Fitting an antibody to a PqqD family protein

The target, a PqqD family protein from a Nitrososphaerota archaeon, poses a mixed chemical problem. Its binding site spans helices and strands where oily side chains lie among charged ones, so a binder must cover the former without leaving buried polar groups unpartnered.

Target sequence: MSVGADYQLSAASSKVALSSRHVKVREEKRGTVIFDTLNEKVYTINETGASILKLLLSGNTLDGTARILAQDYNSDEAAVRSDVIQFVDELAARSLVDKVPAT

Starting antibody Fv: VH: QVQLQQSGPELVKPGASVKISCKASGYTITDYYMNWVKQRPGQGLEWIGRIDPRLGTTNYSEKFKGKATLTADKSSSTAYMHLSSLTSVDSAVYFCARSLRTGFSQYPMDYWGQGTSVTVSS VL: DILLTQSPAILSVSPGERVSLSCRASQSIYDALHWYQQRTNGSPRPLIKYATESVSGIPSRFSGSGSGTDFTLNINSVESEDIADYFCQQALGDHSTFGAGTKLELK

Backbone model:
């Protein structure tokens, strides 16, 4: 979805990026760890959150991420989309990611 | 007003199965995992597993794979645990407990059921 | 699975004393540790989340410290209502384990 046309930007059509170069993501045996090296904070991400984050950081939109995960787990796509949106909001609230327009 | 109401006590013979229910009220059950925890008399707590009532997915402690099966019925707001091939070590109180669904490390179990006593007698 | 070792198994104290309960993990769990109280014939309730964060409605005499593998629950002035079993829970990933618990008794 393009923001340059001044149409509504849906949260589901957005992508994400790490908020700064000081936010590092490391895959661990039991999930994913996010380091905020500027504020010296560590966040642990479970396997569900790690799957969401991996797809988002690979360049998928929130909607595309939800579609892929719902298909992989044979789950309701609308429910998974709600989970993806909620998790992104939690990450953004901690200044770990920013929502980025698809263009 | 959050309540987790569990089914009543069970007295069963070795080799039998039992199904424990946990009826949730006062909240939207699809916003929370439902966990199950075992406590033998005078012993500590053992996490059995959890179910995601929204997606139907489950995670089990390795010790309880093959012993416990978790299901949920969204329409009745009820979670179930089926225990198979019971022996004396399965005699315990079993709790259901909710925890908030998240992609971060697990939230604490904030509301617990009253417990269901299962007694396996020969 | 990640093993949690709680010590002591039983702790007897006088009212008003400060107590410290230990929980040690077999490997680093960062801050993914919760503390629970279980009174006799009751269901557990959370006291401290993520090692150090207070749970809403819990008396301020309860506090938690530690990270990684070594964690402590403190009660800075024990009251008679604090007679209970105390459990730690590791909450890393999609699985969980509990410690064996500490029984707190008053003299």

All structures and binding changes here are computed, and none has been measured. Numbering is sequential along each chain. Binder residues carry VH or VL, and the rest belong to the target. Each design makes one swap in the reference, the best design so far.

VL Gln27, in CDR-L1, has no steady contact with the target. For predicted binding, is VL Q27S an upgrade or a downgrade?

Result: Neither; a sideways move, so the reference stands. Serine only grazes Arg30, probably too little to matter.

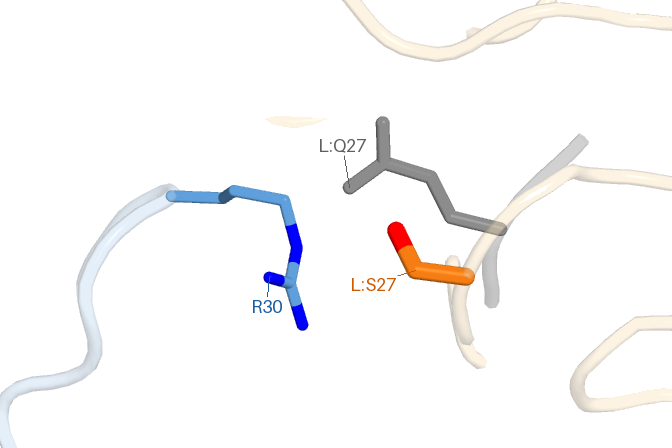
VL Q27S near Arg30, with the old side chain gray, the new one orange and the target blue. Dashes in these pictures mark polar contacts in a single prediction; the discussion ignores those that don't recur across predictions.

VH Ser105, in CDR-H3, rests against strand residue Thr44, hydrogen bonding through both backbone and side chain. Is VH S105M tolerated without loss of predicted affinity?

Result: No, much is lost. Methionine keeps the backbone bond and packing but has no hydroxyl, which suggests that a small polar group matters here.

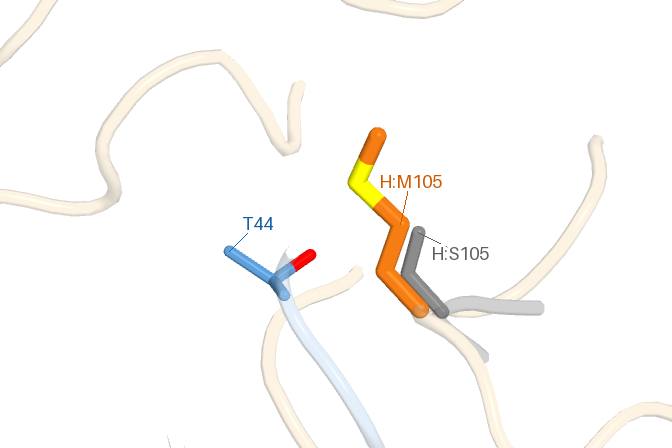
VH S105M beside Thr44.

VH Phe104, in CDR-H3, nestles among Tyr43, Ile45, Phe87, Glu90, Leu91 and Arg94, its backbone bonded to Asn46. Is the VH F104H variant a weaker or stronger partner in the model?

Result: Far weaker, it appears. No reliable pose emerges. Histidine is probably too small and polar for this largely oily pocket.

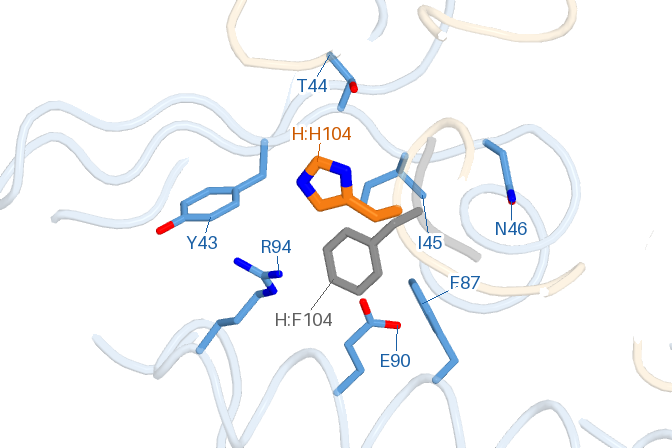
VH F104H with Tyr43, Ile45, Phe87, Glu90 and Arg94.

VH Leu55, in CDR-H2, only brushes Ser75, Val80 and Asp83. Does VH L55Y affect predicted binding?

Result: It seems to: binding improves, and this becomes the reference. Tyrosine packs against those same residues and hydrogen bonds to Asp83 and the Ala79 backbone, although VH Arg54 stops packing on Ala79. A longer side chain with a polar tip likely suits this partly oily, partly acidic patch.

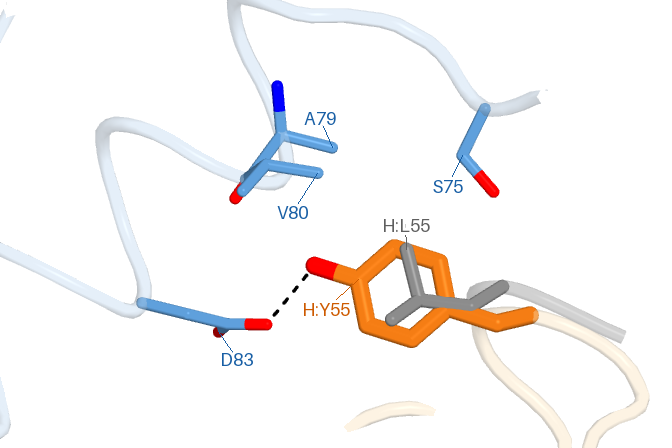
VH L55Y with Ser75, Ala79, Val80 and Asp83.

VL Asp94, in CDR-L3, lies against Asn46 and Glu47 and bonds to the Glu47 backbone, despite their like charges. Is VL D94E a predicted upgrade or downgrade?

Result: A downgrade. Glutamate loses the packing and hydrogen bond but remains near Glu47's charge. The extra length apparently spoils the fit that offset the repulsion.

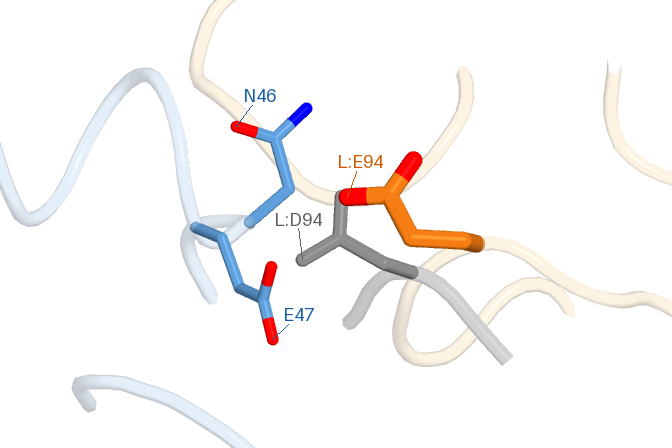
VL D94E beside Asn46 and Glu47.

VL Tyr30, in CDR-L1, covers Val33, Val42 and Thr44 and hydrogen bonds to Glu28. Does predicted affinity survive VL Y30K?

Result: No, it drops sharply, and the pose becomes uncertain. Lysine could in principle pair with Glu28, but it probably cannot replace a flat ring over the valines.

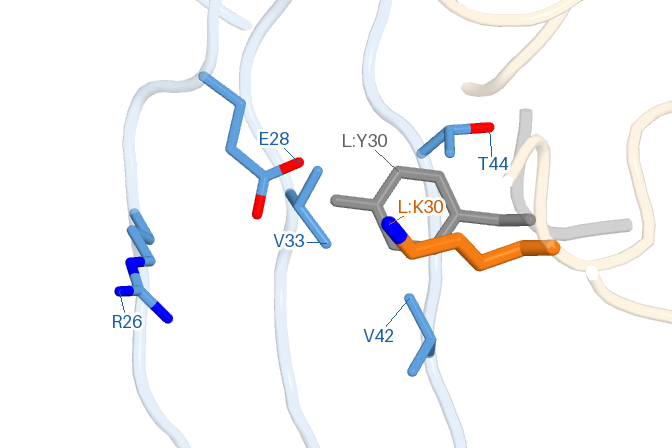
VL Y30K with Glu28, Val33, Val42 and Thr44.

In the current reference, VH Phe104 fills its pocket and also reaches Leu96. Is VH F104W expected to make a weaker or stronger partner?

Result: Stronger, it appears, and the swap is kept. Tryptophan retains the packing and adds a hydrogen bond to Glu90, while VH Thr102 loses its own bond to that residue. VH Tyr55 shifts its packing from Asp83 to Tyr73. The indole seems to offer both a broad oily face and a well-placed NH.

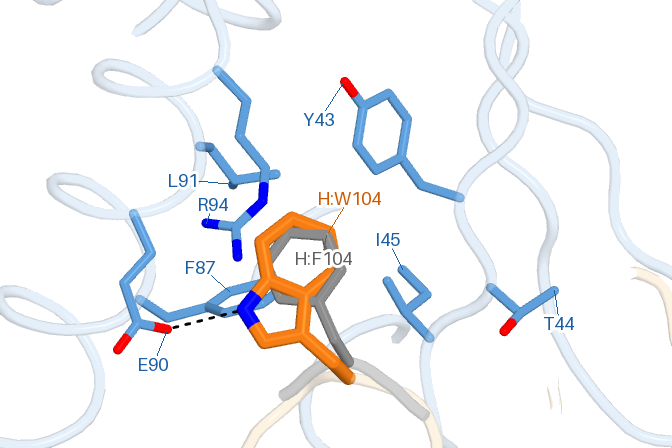
VH F104W with Tyr43, Ile45, Phe87, Glu90, Leu91 and Arg94.

VH Thr102, in CDR-H3, now holds the target through a backbone bond to Asn46. Does VH T102H change binding in the model?

Result: It seems to: binding weakens greatly. The backbone bond survives and VH Tyr33 gains a bond to Asn46, so the contacts do not explain the loss.

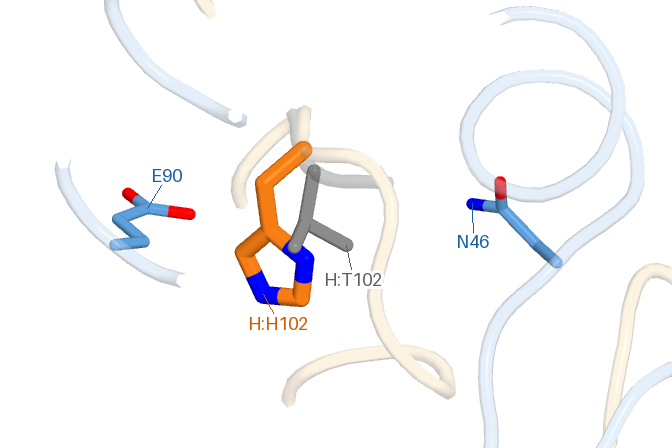
VH T102H near Asn46 and Glu90.

Isoleucine is branched like VH Thr102, whose backbone meets Asn46, but is larger and nonpolar. Is VH T102I an upgrade or a downgrade for computed binding?

Result: A steep downgrade. Isoleucine packs against Asp83, Gln86 and Phe87, while VH Arg101 takes over the backbone bond to Asn46. With histidine also faring badly, the loop may need a compact residue here.

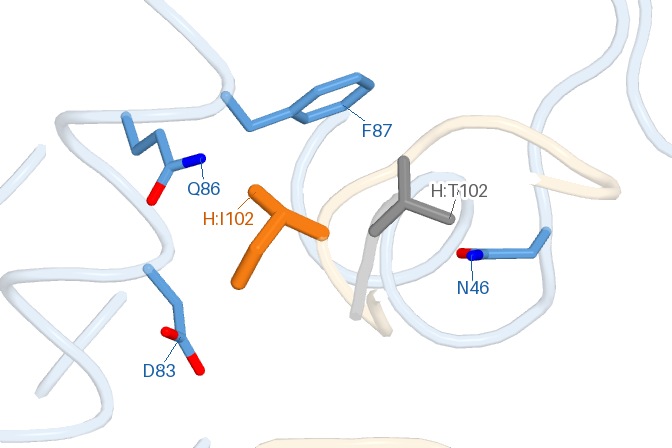
VH T102I with Asn46, Asp83, Gln86 and Phe87.

VH Ser105 still grips Thr44 by backbone and hydroxyl. Is VH S105Y tolerated without loss of modelled affinity?

Result: No, the loss is large, and no dependable pose is found. Tyrosine has a hydroxyl but carries it much farther out. Like methionine, it is probably too bulky so close to the strand.

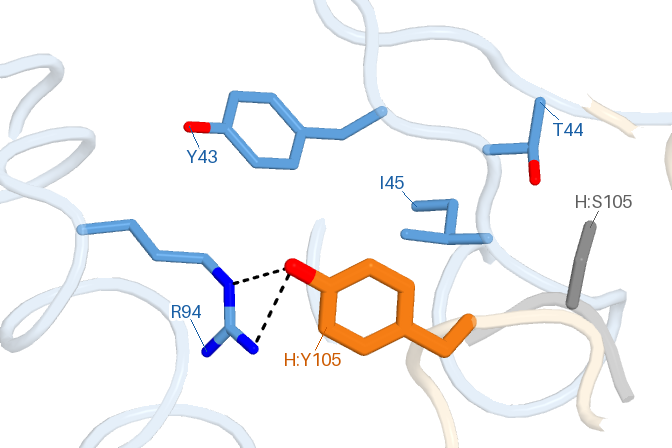
VH S105Y with Tyr43, Thr44, Ile45 and Arg94.

VL Asp94 touches Asn46 and bonds to the Glu47 backbone, with acid close to acid. Is VL D94A predicted to be a weaker or stronger partner?

Result: Much weaker, it appears. Alanine packs on Glu47 and makes a backbone bond with Arg30, and VH Arg50 forms a salt bridge with Glu47. However, aspartate's hydrogen bond is gone, as is the bond from VL Tyr30 to Glu28. Aspartate's particular fit seems worth more than relief from repulsion.

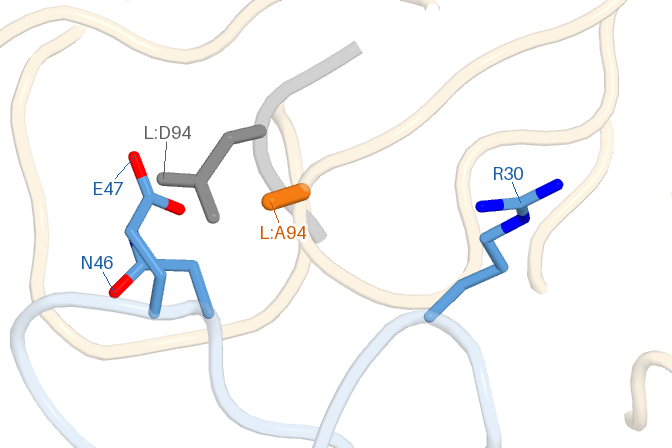
VL D94A with Arg30, Asn46 and Glu47.

VL Tyr30 continues to lie across Val33, Val42 and Thr44 while bonding to Glu28. Does VL Y30D alter predicted binding?

Result: It seems to: binding falls steeply, with no trustworthy pose. Aspartate would put an acid near Glu28, but since lysine also fares badly, the missing ring is the likelier shared cause.

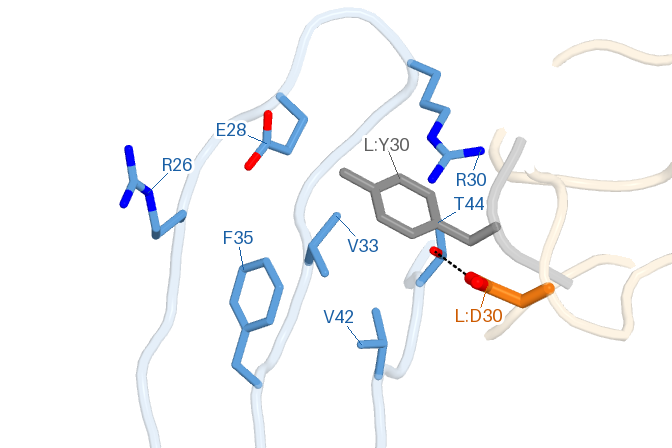
VL Y30D with Glu28, Val33, Val42 and Thr44.

VH Tyr107, in CDR-H3, makes no lasting contact with the target. In the model, is VH Y107S an upgrade or a downgrade?

Result: A large downgrade. Serine makes no lasting contact either, so the interface offers no explanation. The ring may support the loop from within the antibody.

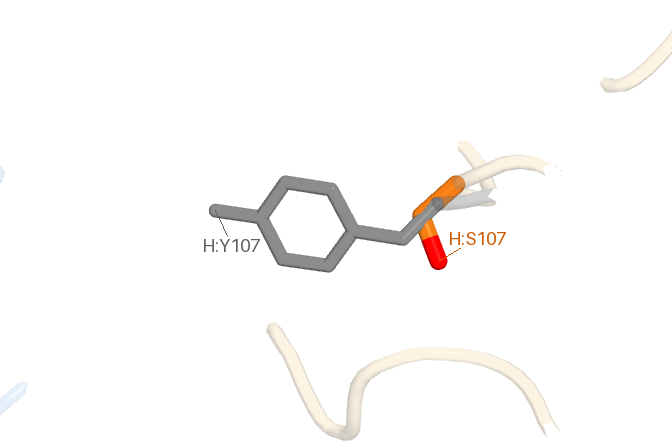
VH Y107S, with no target residue close enough to draw.

VH Tyr33, in CDR-H1, just skims Asn46. Is VH Y33K tolerated with predicted affinity intact?

Result: No, it falls a long way. Lysine skims Asn46 and Thr48, a change too faint to account for the drop. Perhaps this ring also braces neighbouring loops.

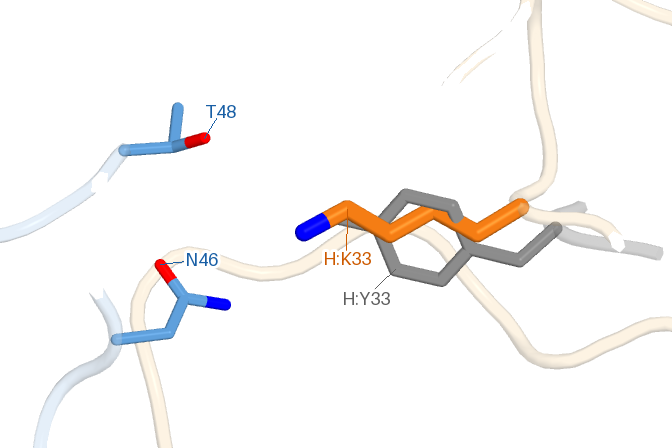
VH Y33K near Asn46 and Thr48.

VH Gly103, in CDR-H3, makes a backbone-to-backbone hydrogen bond with Asn46. Is the VH G103P variant a weaker or stronger partner by prediction?

Result: Stronger, it appears, and it becomes the reference. Proline keeps that bond and packs against Phe87, and it may also stiffen the loop in a useful shape. VH Arg54 gains packing on Ala79 and Asp83, while VH Trp104 gives up Leu96 and its backbone bond to Asn46, and VH Tyr55 leaves Ser75.

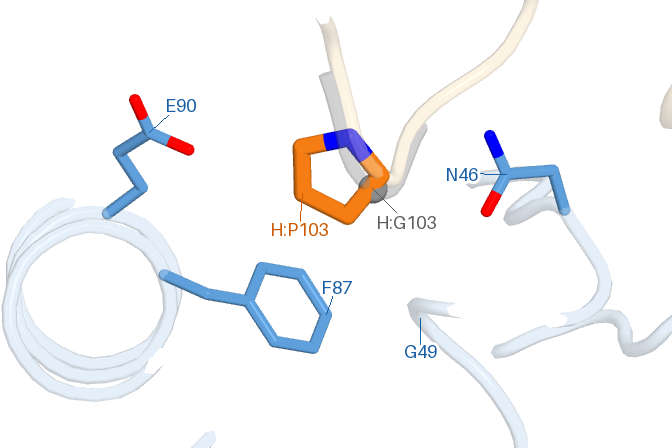
VH G103P with Asn46, Gly49, Phe87 and Glu90.

VH Trp104 sits among Tyr43, Ile45, Phe87, Leu91 and Arg94, both packing on and bonding to Glu90. Does VH W104L affect computed binding?

Result: It seems to: binding is far weaker. Leucine reaches only Ile45, Phe87 and Arg94. Oiliness alone is apparently insufficient without a broad ring to fill the pocket.

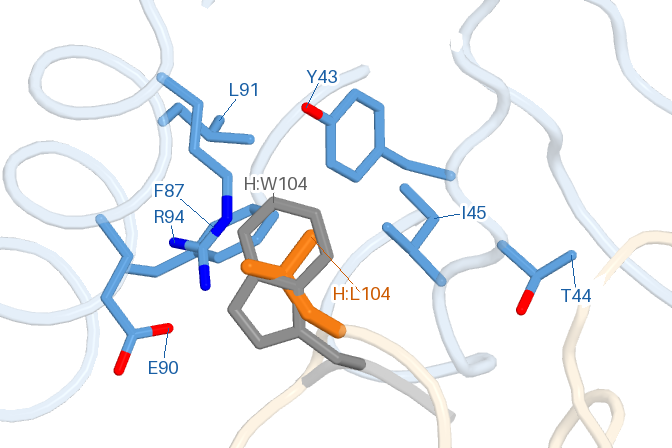
VH W104L with Tyr43, Ile45, Phe87, Glu90, Leu91 and Arg94.

Tyrosine, like VH Trp104 in the pocket beside Glu90, is aromatic and can donate a hydrogen bond. Is VH W104Y a predicted upgrade or downgrade?

Result: A severe downgrade. Tyrosine packs on Ile45 and Phe87 and bonds to Arg94, but loses Tyr43, Glu90 and Leu91. Because phenylalanine reached all of these in earlier references, the hydroxyl may be pulling the ring out of place.

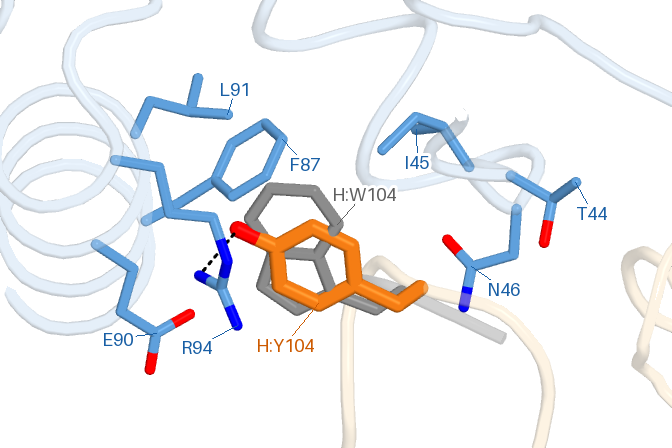
VH W104Y with Ile45, Phe87, Glu90, Leu91 and Arg94.

VH Arg101, in CDR-H3, forms a salt bridge with the helix residue Asp83. Is VH R101F tolerated without loss of expected affinity?

Result: No, a great deal is lost. Phenylalanine finds no stable contact, and VH Arg54 and VH Tyr55 lose some packing nearby. The charge pair probably helps seat this side of the antibody.

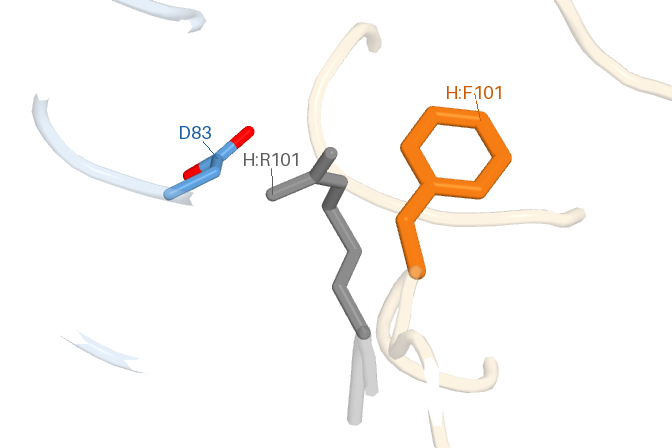
VH R101F near Asp83.

The best design overall carries VH L55Y, VH F104W and VH G103P. It is predicted to bind far better than the start, with a confidently modelled interface.

Final sequence: VH: QVQLQQSGPELVKPGASVKISCKASGYTITDYYMNWVKQRPGQGLEWIGRIDPRYGTTNYSEKFKGKATLTADKSSSTAYMHLSSLTSVDSAVYFCARSLRTPWSQYPMDYWGQGTSVTVSS VL: DILLTQSPAILSVSPGERVSLSCRASQSIYDALHWYQQRTNGSPRPLIKYATESVSGIPSRFSGSGSGTDFTLNINSVESEDIADYFCQQALGDHSTFGAGTKLELK

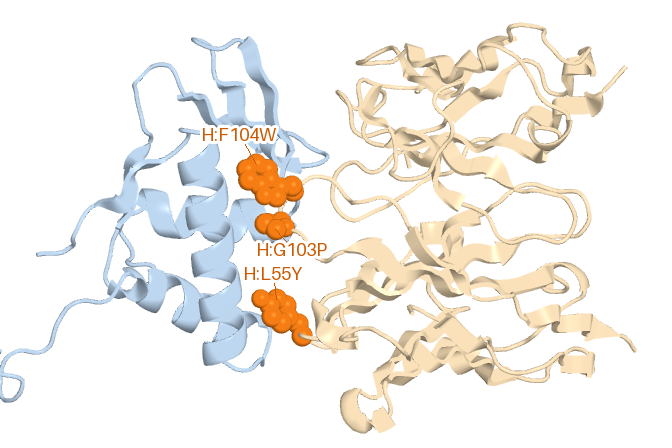
The final complex, with the target pale blue, the binder pale orange and side chains that differ from the start as orange spheres.

The predictions favor an interface centred on CDR-H3. VH 104 needs a broad, mostly nonpolar ring for the pocket around Ile45, Phe87 and Leu91, ideally tryptophan bonding to Glu90. Around it, they favor compact threonine at VH 102, proline against Phe87 at VH 103, and serine bonded to Thr44 at VH 105. Asp83 is well served by VH Arg54, VH Arg101 and VH Tyr55. Across the site, VL Tyr30 covers Val33 and Val42 and bonds to Glu28, while VL Asp94 fits beside Glu47 despite its charge.

The same predictions argue against extra bulk at VH 102 or VH 105, histidine, leucine or tyrosine at VH 104, a charged replacement at VL 30, lengthening or trimming VL Asp94, and giving up the salt bridge at VH 101. They also favor keeping VH Tyr33 and VH Tyr107, even though neither makes much contact with the target.